A phenylalanine stands in a loop of our target, its flat, oily ring close to a helical surface of leucines and charged side chains. The target is the large ribosomal subunit protein eL13 from the TACK group of archaea, and the binder is a nanobody. Every structure here is computed, and every change in binding is a prediction rather than a measurement.

The target sequence: MSAPVVRSPGQRKFREGRGFSVGELRAAGLTLREAEELGIRVDPRRRTVHSWNVEKLERLKAELAKSRQA

The starting nanobody: QVQLQESGGGTVQPGGSLKLSCSAAPEDLSGIHNMGWFRQAPGQEREFVAGINFILDSPYYADSVKGRFTISRDNAMNAVYLQMNSVKAEDTAVYYCAAARVPYNFRRVEDVDYWGQGTQVTVSS

Computed backbone of the complex, before any changes:
């Protein structure tokens, strides 16, 4: 899995997403309850599992584990 | 250490619009996973308004401002903006830029690591 590819002048737009799918949560090892506790928006209507979304969830878990050790 | 500088506050009529800016220094925000805005009206506790989670690449909002306020970020400028539309008298408050190391969506004052000095927004006829 590579870093995000910049194809334009490096500008990224933020927009409110509909949420992660249940499949993406499952692939990252998160339950719906854990997602709610962390403020993660879940869209139960999405059925796709995108690797970049799973990666974001895995990064969040890794950062959470680091903050708990502090 | 992160220093936050707000700008854009002022007086606006009900139903009007105002845009707040927050710049962060140093330009390297390593370890900061959330930035956003809180506000405090007289006699009230400081409350969450809007945030961006940099891990999830997603904005999030308090229910009271959803649909009216939009948070955005410019990575090149280390800046976060709050576009306030359809403002109401209830939006009158000091608005504080906030940054946090927590990786989850921050919503509570206790989650915030760095605060700006605040900028006054007054909604008045």
């Amino acid at each position: 899995m590579s870093a995000p590819v910049v194809r334009s002048p490096g500008q990224r737009k933020f927009r409110e997403g509909r949420g992660f799918s249940v499949g993406e949560l499952r692939a990252a090892g998160l339950t719906l309850r854990e997602a709610e506790e962390l403020g993660i928006r879940v869209d139960p209507r999405r059925r796709t599992v995108h690797s970049w979304n799973v990666e974001k969830l895995e990064r969040l878990k890794a950062e959470l584990a680091k903050s708990r050790q502090a | 250490q992160v220093q936050l500088q707000e700008s854009g506050g002022g007086t606006v009529q009900p139903g009007g619009s105002l845009k707040l800016s927050c710049s962060a220094a140093p330009e390297d925000l390593s370890g900061i996973h959330n930035m956003g805005w809180f506000r405090q009206a007289p006699g009230q506790e400081r409350e969450f308004v809007a945030g961006i989670n940099f891990i999830l690449d997603s904005p999030y909002y308090a229910d009271s401002v959803k649909g009216r306020f939009t948070i955005s970020r410019d990575n090149a400028m280390n800046a976060v903006y709050l576009q306030m539309n359809s403002v109401k008298a209830e939006d009158t408050a000091v608005y504080y830029c906030a940054a946090a190391r927590v990786p989850y969506n921050f919503r509570r004052v206790e989650d915030v690591d760095y605060w700006g000095q605040g900028t006054q927004v007054t909604v008045s006829s």

Numbering runs sequentially along each chain, with no antibody scheme. At the outset, the binder's CDR2 lies against target F14, F20 and the helix running from K56 to L64. Its CDR1 touches target E63, while CDR3 reaches from that helix to target L38 and G39. Each round mutates the best design so far, called the reference.

Problem: Do D57E and S58M, both in CDR2, reduce the binder's predicted affinity for the target?

Solution: No, they raise it. Binder E57 keeps the aspartate's salt bridge to target K56 but leaves F14. Binder S58 only grazed target F14, whereas M58 rests on F20. The pose shifts, and binder I52 also leaves F14. Methionine against an aromatic ring may help, though we cannot divide the credit. Both mutations enter the reference.

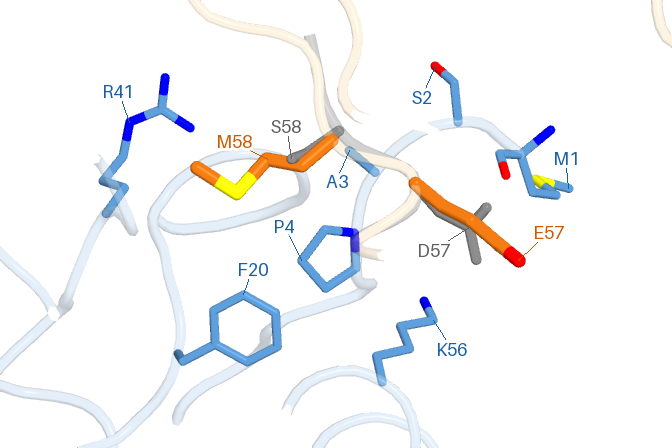
D57E and S58M near target F20, R41 and K56, with old side chains gray, new ones orange and target residues blue. Throughout, dashed lines are the polar contacts of just the one model drawn; some don't hold up in repeat predictions, and the text doesn't count them.

Problem: What does N105V, in CDR3, do to the modelled affinity?

Solution: It raises it greatly. Valine gives up the asparagine's hydrogen bond to the backbone of target G39, yet still lies against G39 and keeps the backbone-to-backbone bond with target L38. A compact nonpolar group probably suits this spot because it sheds water more cheaply than an amide. V105 is carried forward.

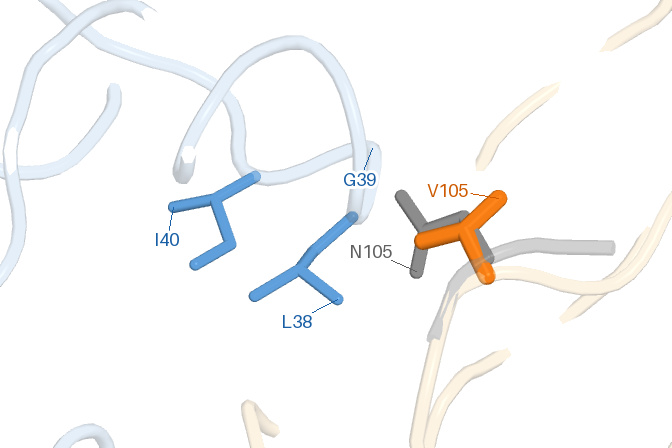
N105V beside target L38, G39 and I40.

Problem: With L56M in CDR2 and Y104F in CDR3, is predicted binding tightened or loosened?

Solution: Much loosened, by the look of it. Binder M56 touches target F20, I40 and L60 just as leucine does, and binder F104 stays on target L38. The pose moves, but these contacts do not explain the loss. We keep neither mutation.

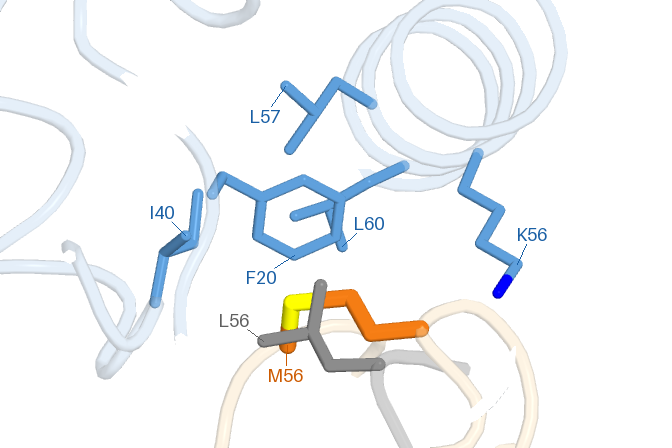
L56M among target F20, I40 and L60.

Problem: How is binding expected to compare with the reference after E57R and Y104D?

Solution: It is likely far weaker, and the binder has no reliable placement. Arginine would put a positive charge where binder E57 pairs with target K56. Aspartate would replace the ring resting on target L38 with a small charged group. Either could be costly, and the reference stands.

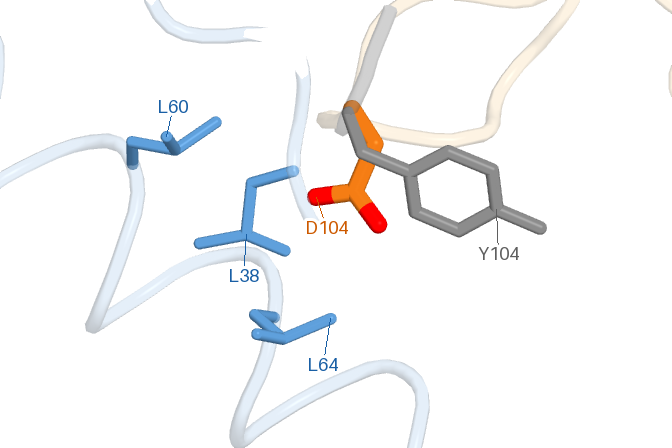
Y104D near target L38, L60 and L64, with the variant laid onto the earlier design's pose.

Problem: Do I55E in CDR2 and V105F in CDR3 reduce the predicted affinity?

Solution: Yes, sharply, and no dependable pose emerges. Binder I55 normally lies across target R59, L60 and E63, where a glutamate could meet both an oily leucine and a like charge. Phenylalanine also demands more room than valine beside target G39. This round cannot separate the effects, and both mutations are dropped.

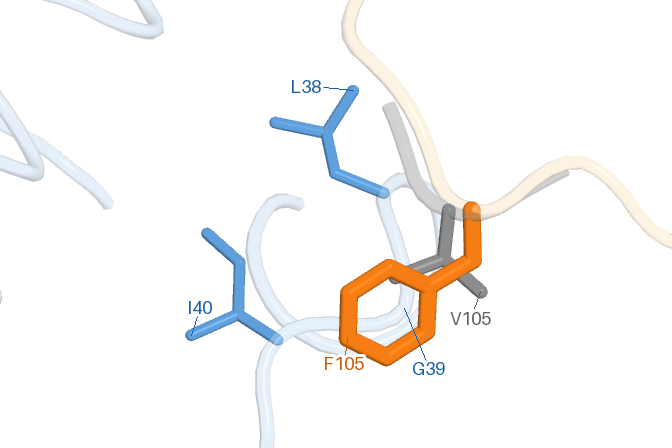
V105F near target L38, G39 and I40, with the variant laid onto the earlier design's pose.

Problem: What do H33F, in CDR1, and E57P do to the computed affinity?

Solution: They lower it greatly, leaving the binder's position uncertain. Binder H33 touches and hydrogen-bonds to target E63, and a phenyl ring cannot make that bond. Proline cannot form the salt bridge to target K56 and may also distort CDR2. The reference is unchanged.

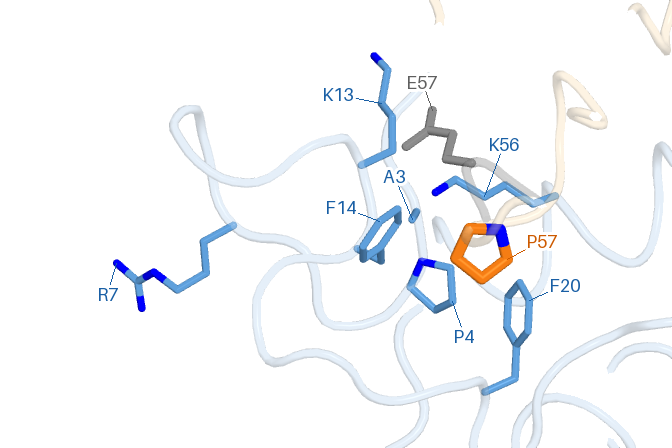
E57P with target F14, F20 and K56.

Problem: With H33D and M58S, is modelled binding tightened or loosened?

Solution: Greatly loosened, it appears, with no trustworthy arrangement of the complex. Aspartate would face target E63 with a like charge in place of histidine's hydrogen bond. Binder M58, which in the current reference leans on target R41, reverts to a serine with much less reach. Either may matter, and neither is kept.

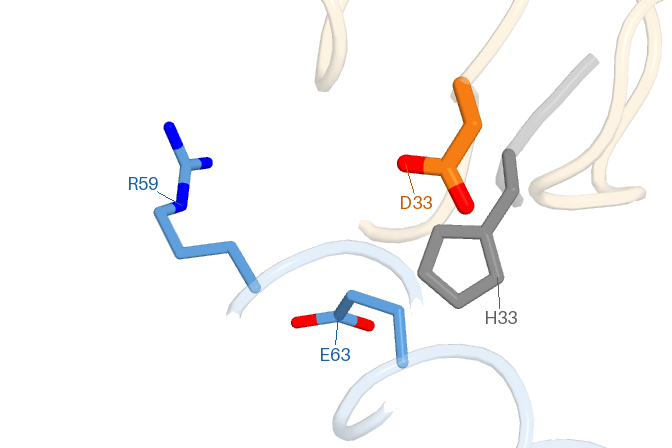
H33D near target R59 and E63.

Problem: What binding outcome is expected for Y104F alone, relative to the reference?

Solution: It is likely comparable. The pose shifts, but the ring still rests on target L38, so the tyrosine hydroxyl seems dispensable. This points to L56M, alone or in combination, as the trouble in the third round. Perhaps branched leucine fills its hydrophobic patch better than flexible methionine. The reference retains Y104.

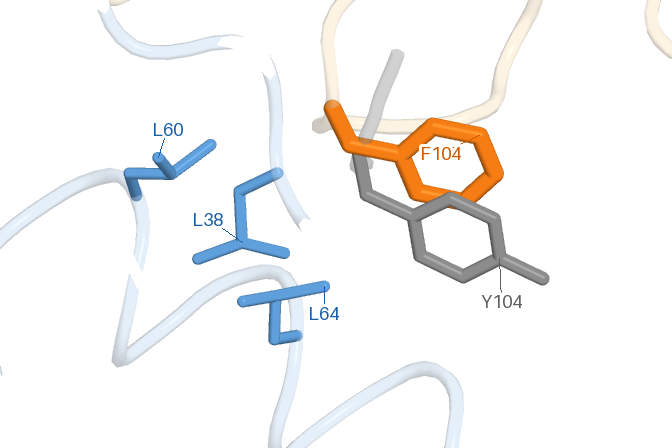
Y104F near target L38, L60 and L64.

Problem: Do I55V and P103Q, in CDR2 and CDR3, reduce the predicted affinity?

Solution: Yes, by a wide margin, and the binder finds no convincing pose. Valine offers less surface than isoleucine to target R59, L60 and E63. Glutamine replaces the rigid ring sitting on target E63 and L64 with a flexible polar chain. Both could weaken the fit to the helix, and we discard the pair.

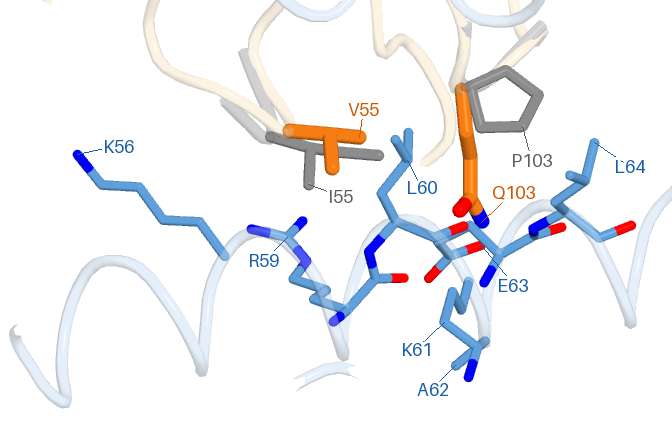
I55V and P103Q along target R59, L60, E63 and L64, with the variant laid onto the earlier design's pose.

Problem: What does I55T do to the modelled affinity?

Solution: It lowers it greatly. Threonine still touches target R59 and L60, but contact with E63 disappears and the pose shifts. It is branched like isoleucine, though shorter and more polar, which suggests that this stretch of helix needs the full nonpolar side chain. Binder I55 stays.

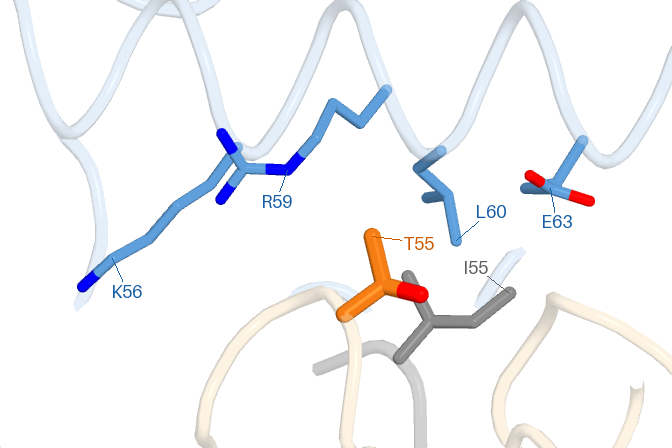
I55T against target R59, L60 and E63.

Problem: With L56F and V105H, is predicted binding tightened or loosened?

Solution: Much loosened, by the look of it, and the complex cannot be placed reliably. A broad ring may crowd the space that binder L56 fills among target F20, I40 and L60. Histidine is likewise bulkier than valine, and more polar, beside target L38 and G39. We cannot assign the blame, and both are set aside.

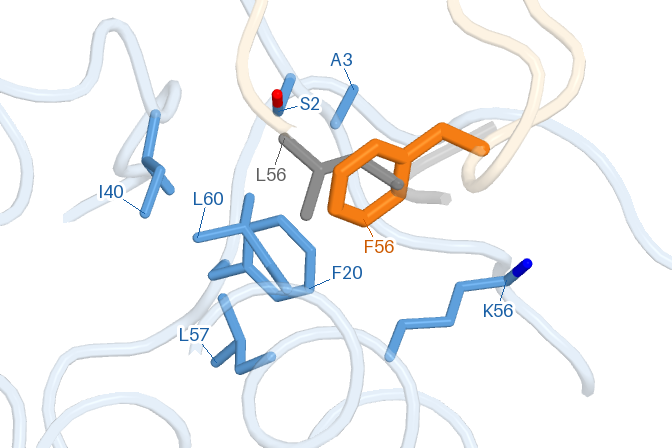
L56F among target F20, I40 and L60.

Problem: How should we expect L56D and E57D to bind, compared with the reference?

Solution: Likely far more weakly, with no credible pose. Aspartate at binder position 57 forms the salt bridge to target K56 in the starting design, so it is the lesser suspect. A charge replacing leucine among target F20, I40 and L60 seems more damaging, although it is not tested alone. The reference holds.

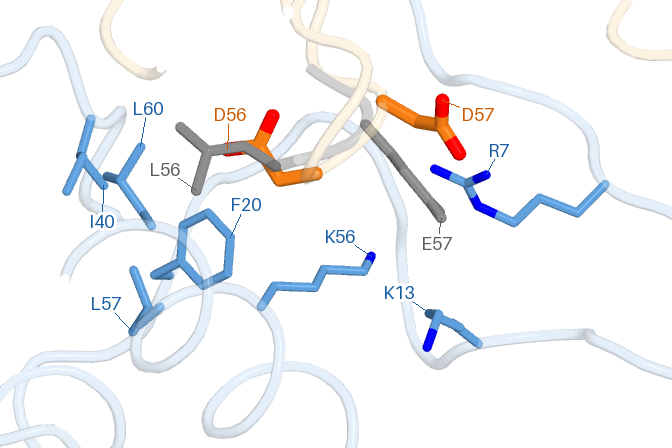
L56D and E57D near target F20, I40, K56 and L60, with the variant laid onto the earlier design's pose.

Problem: Do I55N and P59T, both in CDR2, reduce the computed affinity?

Solution: Yes, heavily. Binder N55 stays on target R59 and L60 and adds a backbone hydrogen bond to R59, but loses E63. Binder T59 keeps the proline's backbone bond to target R41, bonds to the backbone of R15 and touches F14. In the shifted pose, binder I52, F54 and E57 also meet target F14. These additions apparently cannot replace the original fit, and neither mutation is kept.

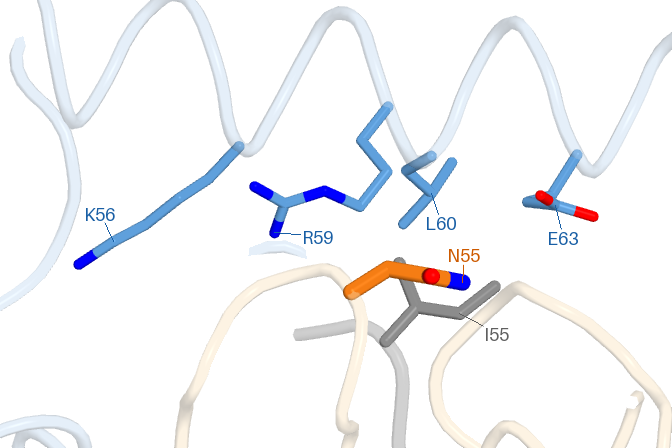
I55N beside target R59, L60 and E63.

Problem: What does V105F by itself do to the predicted affinity?

Solution: It lowers it greatly. The ring touches target G39 and now I40, and binder M58 reaches target F20 as the pose moves. However, the backbone bond to target L38 is gone, probably because the larger side chain pushes the backbones apart. This mutation could account for the fifth round's loss even without I55E. We keep V105.

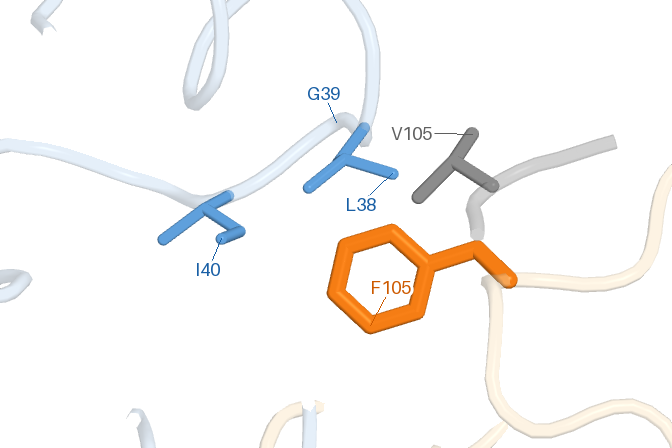
V105F beside target L38, G39 and I40.

Problem: With I55W and P59K, is modelled binding tightened or loosened?

Solution: Greatly loosened, it seems, and the binder's placement is unresolved. Tryptophan may be too large for isoleucine's seat on target R59, L60 and E63. Lysine removes a backbone constraint and brings positive charge near target R41, to which binder P59 hydrogen-bonds. The pair is dropped.

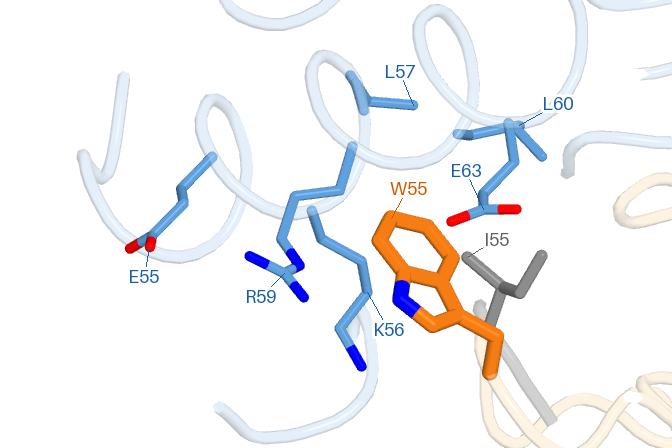
I55W near target R59, L60 and E63.

Problem: What is the expected binding outcome of I55P relative to the reference?

Solution: It is likely much impaired. Proline touches target R59 and L60 and makes a backbone hydrogen bond to R59, but misses E63. As the pose shifts, binder L56 reaches target L57, while binder E57 gains target F14 and a salt bridge to R59. Threonine and asparagine also miss E63, so isoleucine's span along the helix seems worth more than such gains. It remains in the reference.

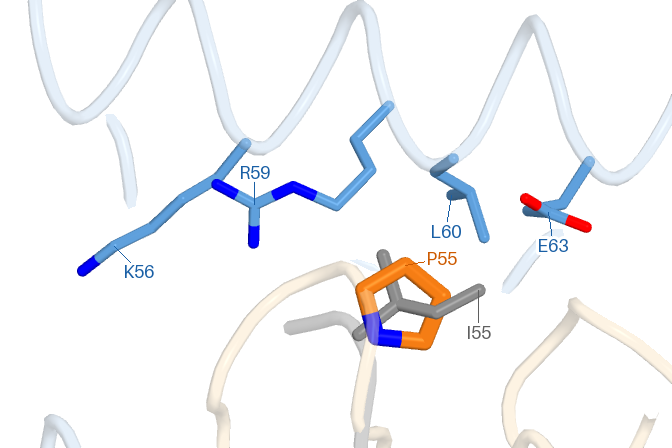
I55P against target R59, L60 and E63.

Problem: Does P103L reduce the predicted affinity?

Solution: Yes, though less drastically than the other losses so far. Leucine keeps the proline's contacts with target E63 and L64 and adds L60. But the pose shifts, bringing binder P59 onto target F14, and binder H33 loses both its hydrogen bond and its packing with target E63. Extra bulk or a looser loop may be disturbing the neighbors. P103 stays.

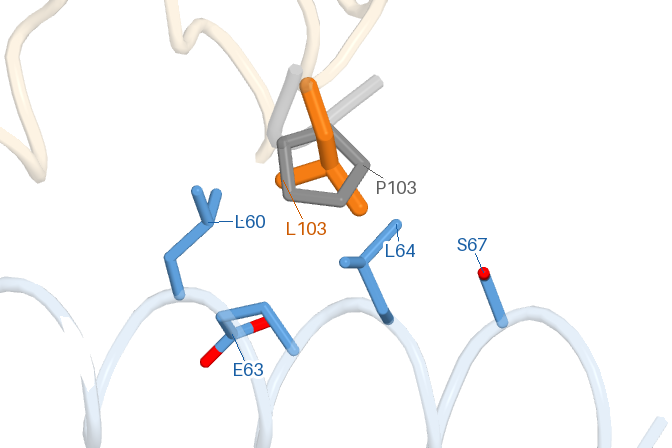
P103L beside target L60, E63 and L64.

Problem: What do F106M and D111E, both in CDR3, do to the modelled affinity?

Solution: They raise it. Neither position touches the target consistently, before or after, so contacts do not explain the gain. An effect on the shape of CDR3 is conceivable, but we cannot credit either mutation alone. Both are carried forward.

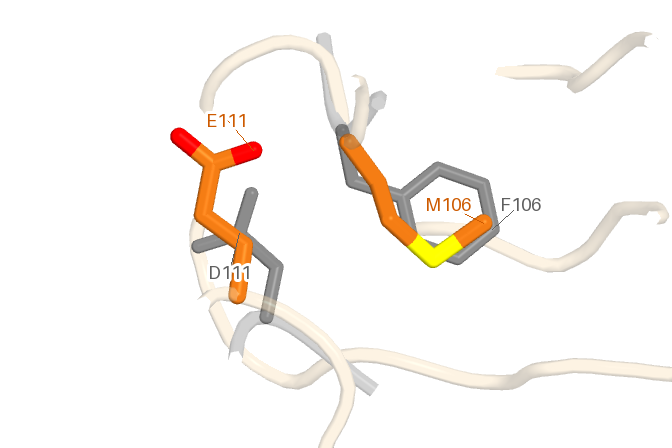
F106M and D111E, with no target residue close enough to be drawn.

The best design overall carries D57E, S58M, N105V, F106M and D111E. It is predicted to bind far better than the start, and its interface is modelled with confidence.

Its sequence: QVQLQESGGGTVQPGGSLKLSCSAAPEDLSGIHNMGWFRQAPGQEREFVAGINFILEMPYYADSVKGRFTISRDNAMNAVYLQMNSVKAEDTAVYYCAAARVPYVMRRVEEVDYWGQGTQVTVSS

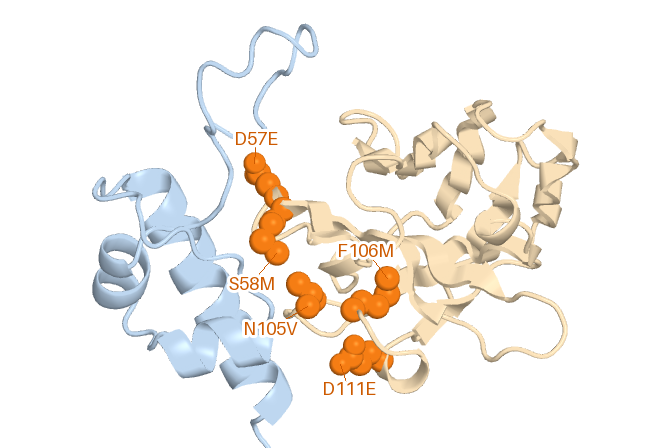
The whole final complex, with the target pale blue, the binder pale orange and side chains that differ from the start as orange spheres.

What, then, does this target want? The predictions favor closely fitted nonpolar side chains along its helix: binder I55 across target R59, L60 and E63, binder L56 against F20 and L60, and binder P103 on E63 and L64. Beside target G39 they favor a compact valine at binder position 105, which preserves the backbone bond to L38. At binder position 104, either tyrosine or phenylalanine serves against target L38.

Around this core, the favored design pairs binder E57 with target K56, binder H33 with target E63, and the backbone of binder P59 with target R41, while binder M58 rests on target I40 and R41. These choices, like M106 and E111, are less certain because they are only ever changed alongside other mutations.

The predictions argue against shortening binder I55 or making it polar, against a bulky ring at binder position 105 and, more tentatively, against replacing binder L56 or putting charge on the leucine-rich surface. They also discourage gaining new contacts at the cost of those with target E63 or the backbone of L38.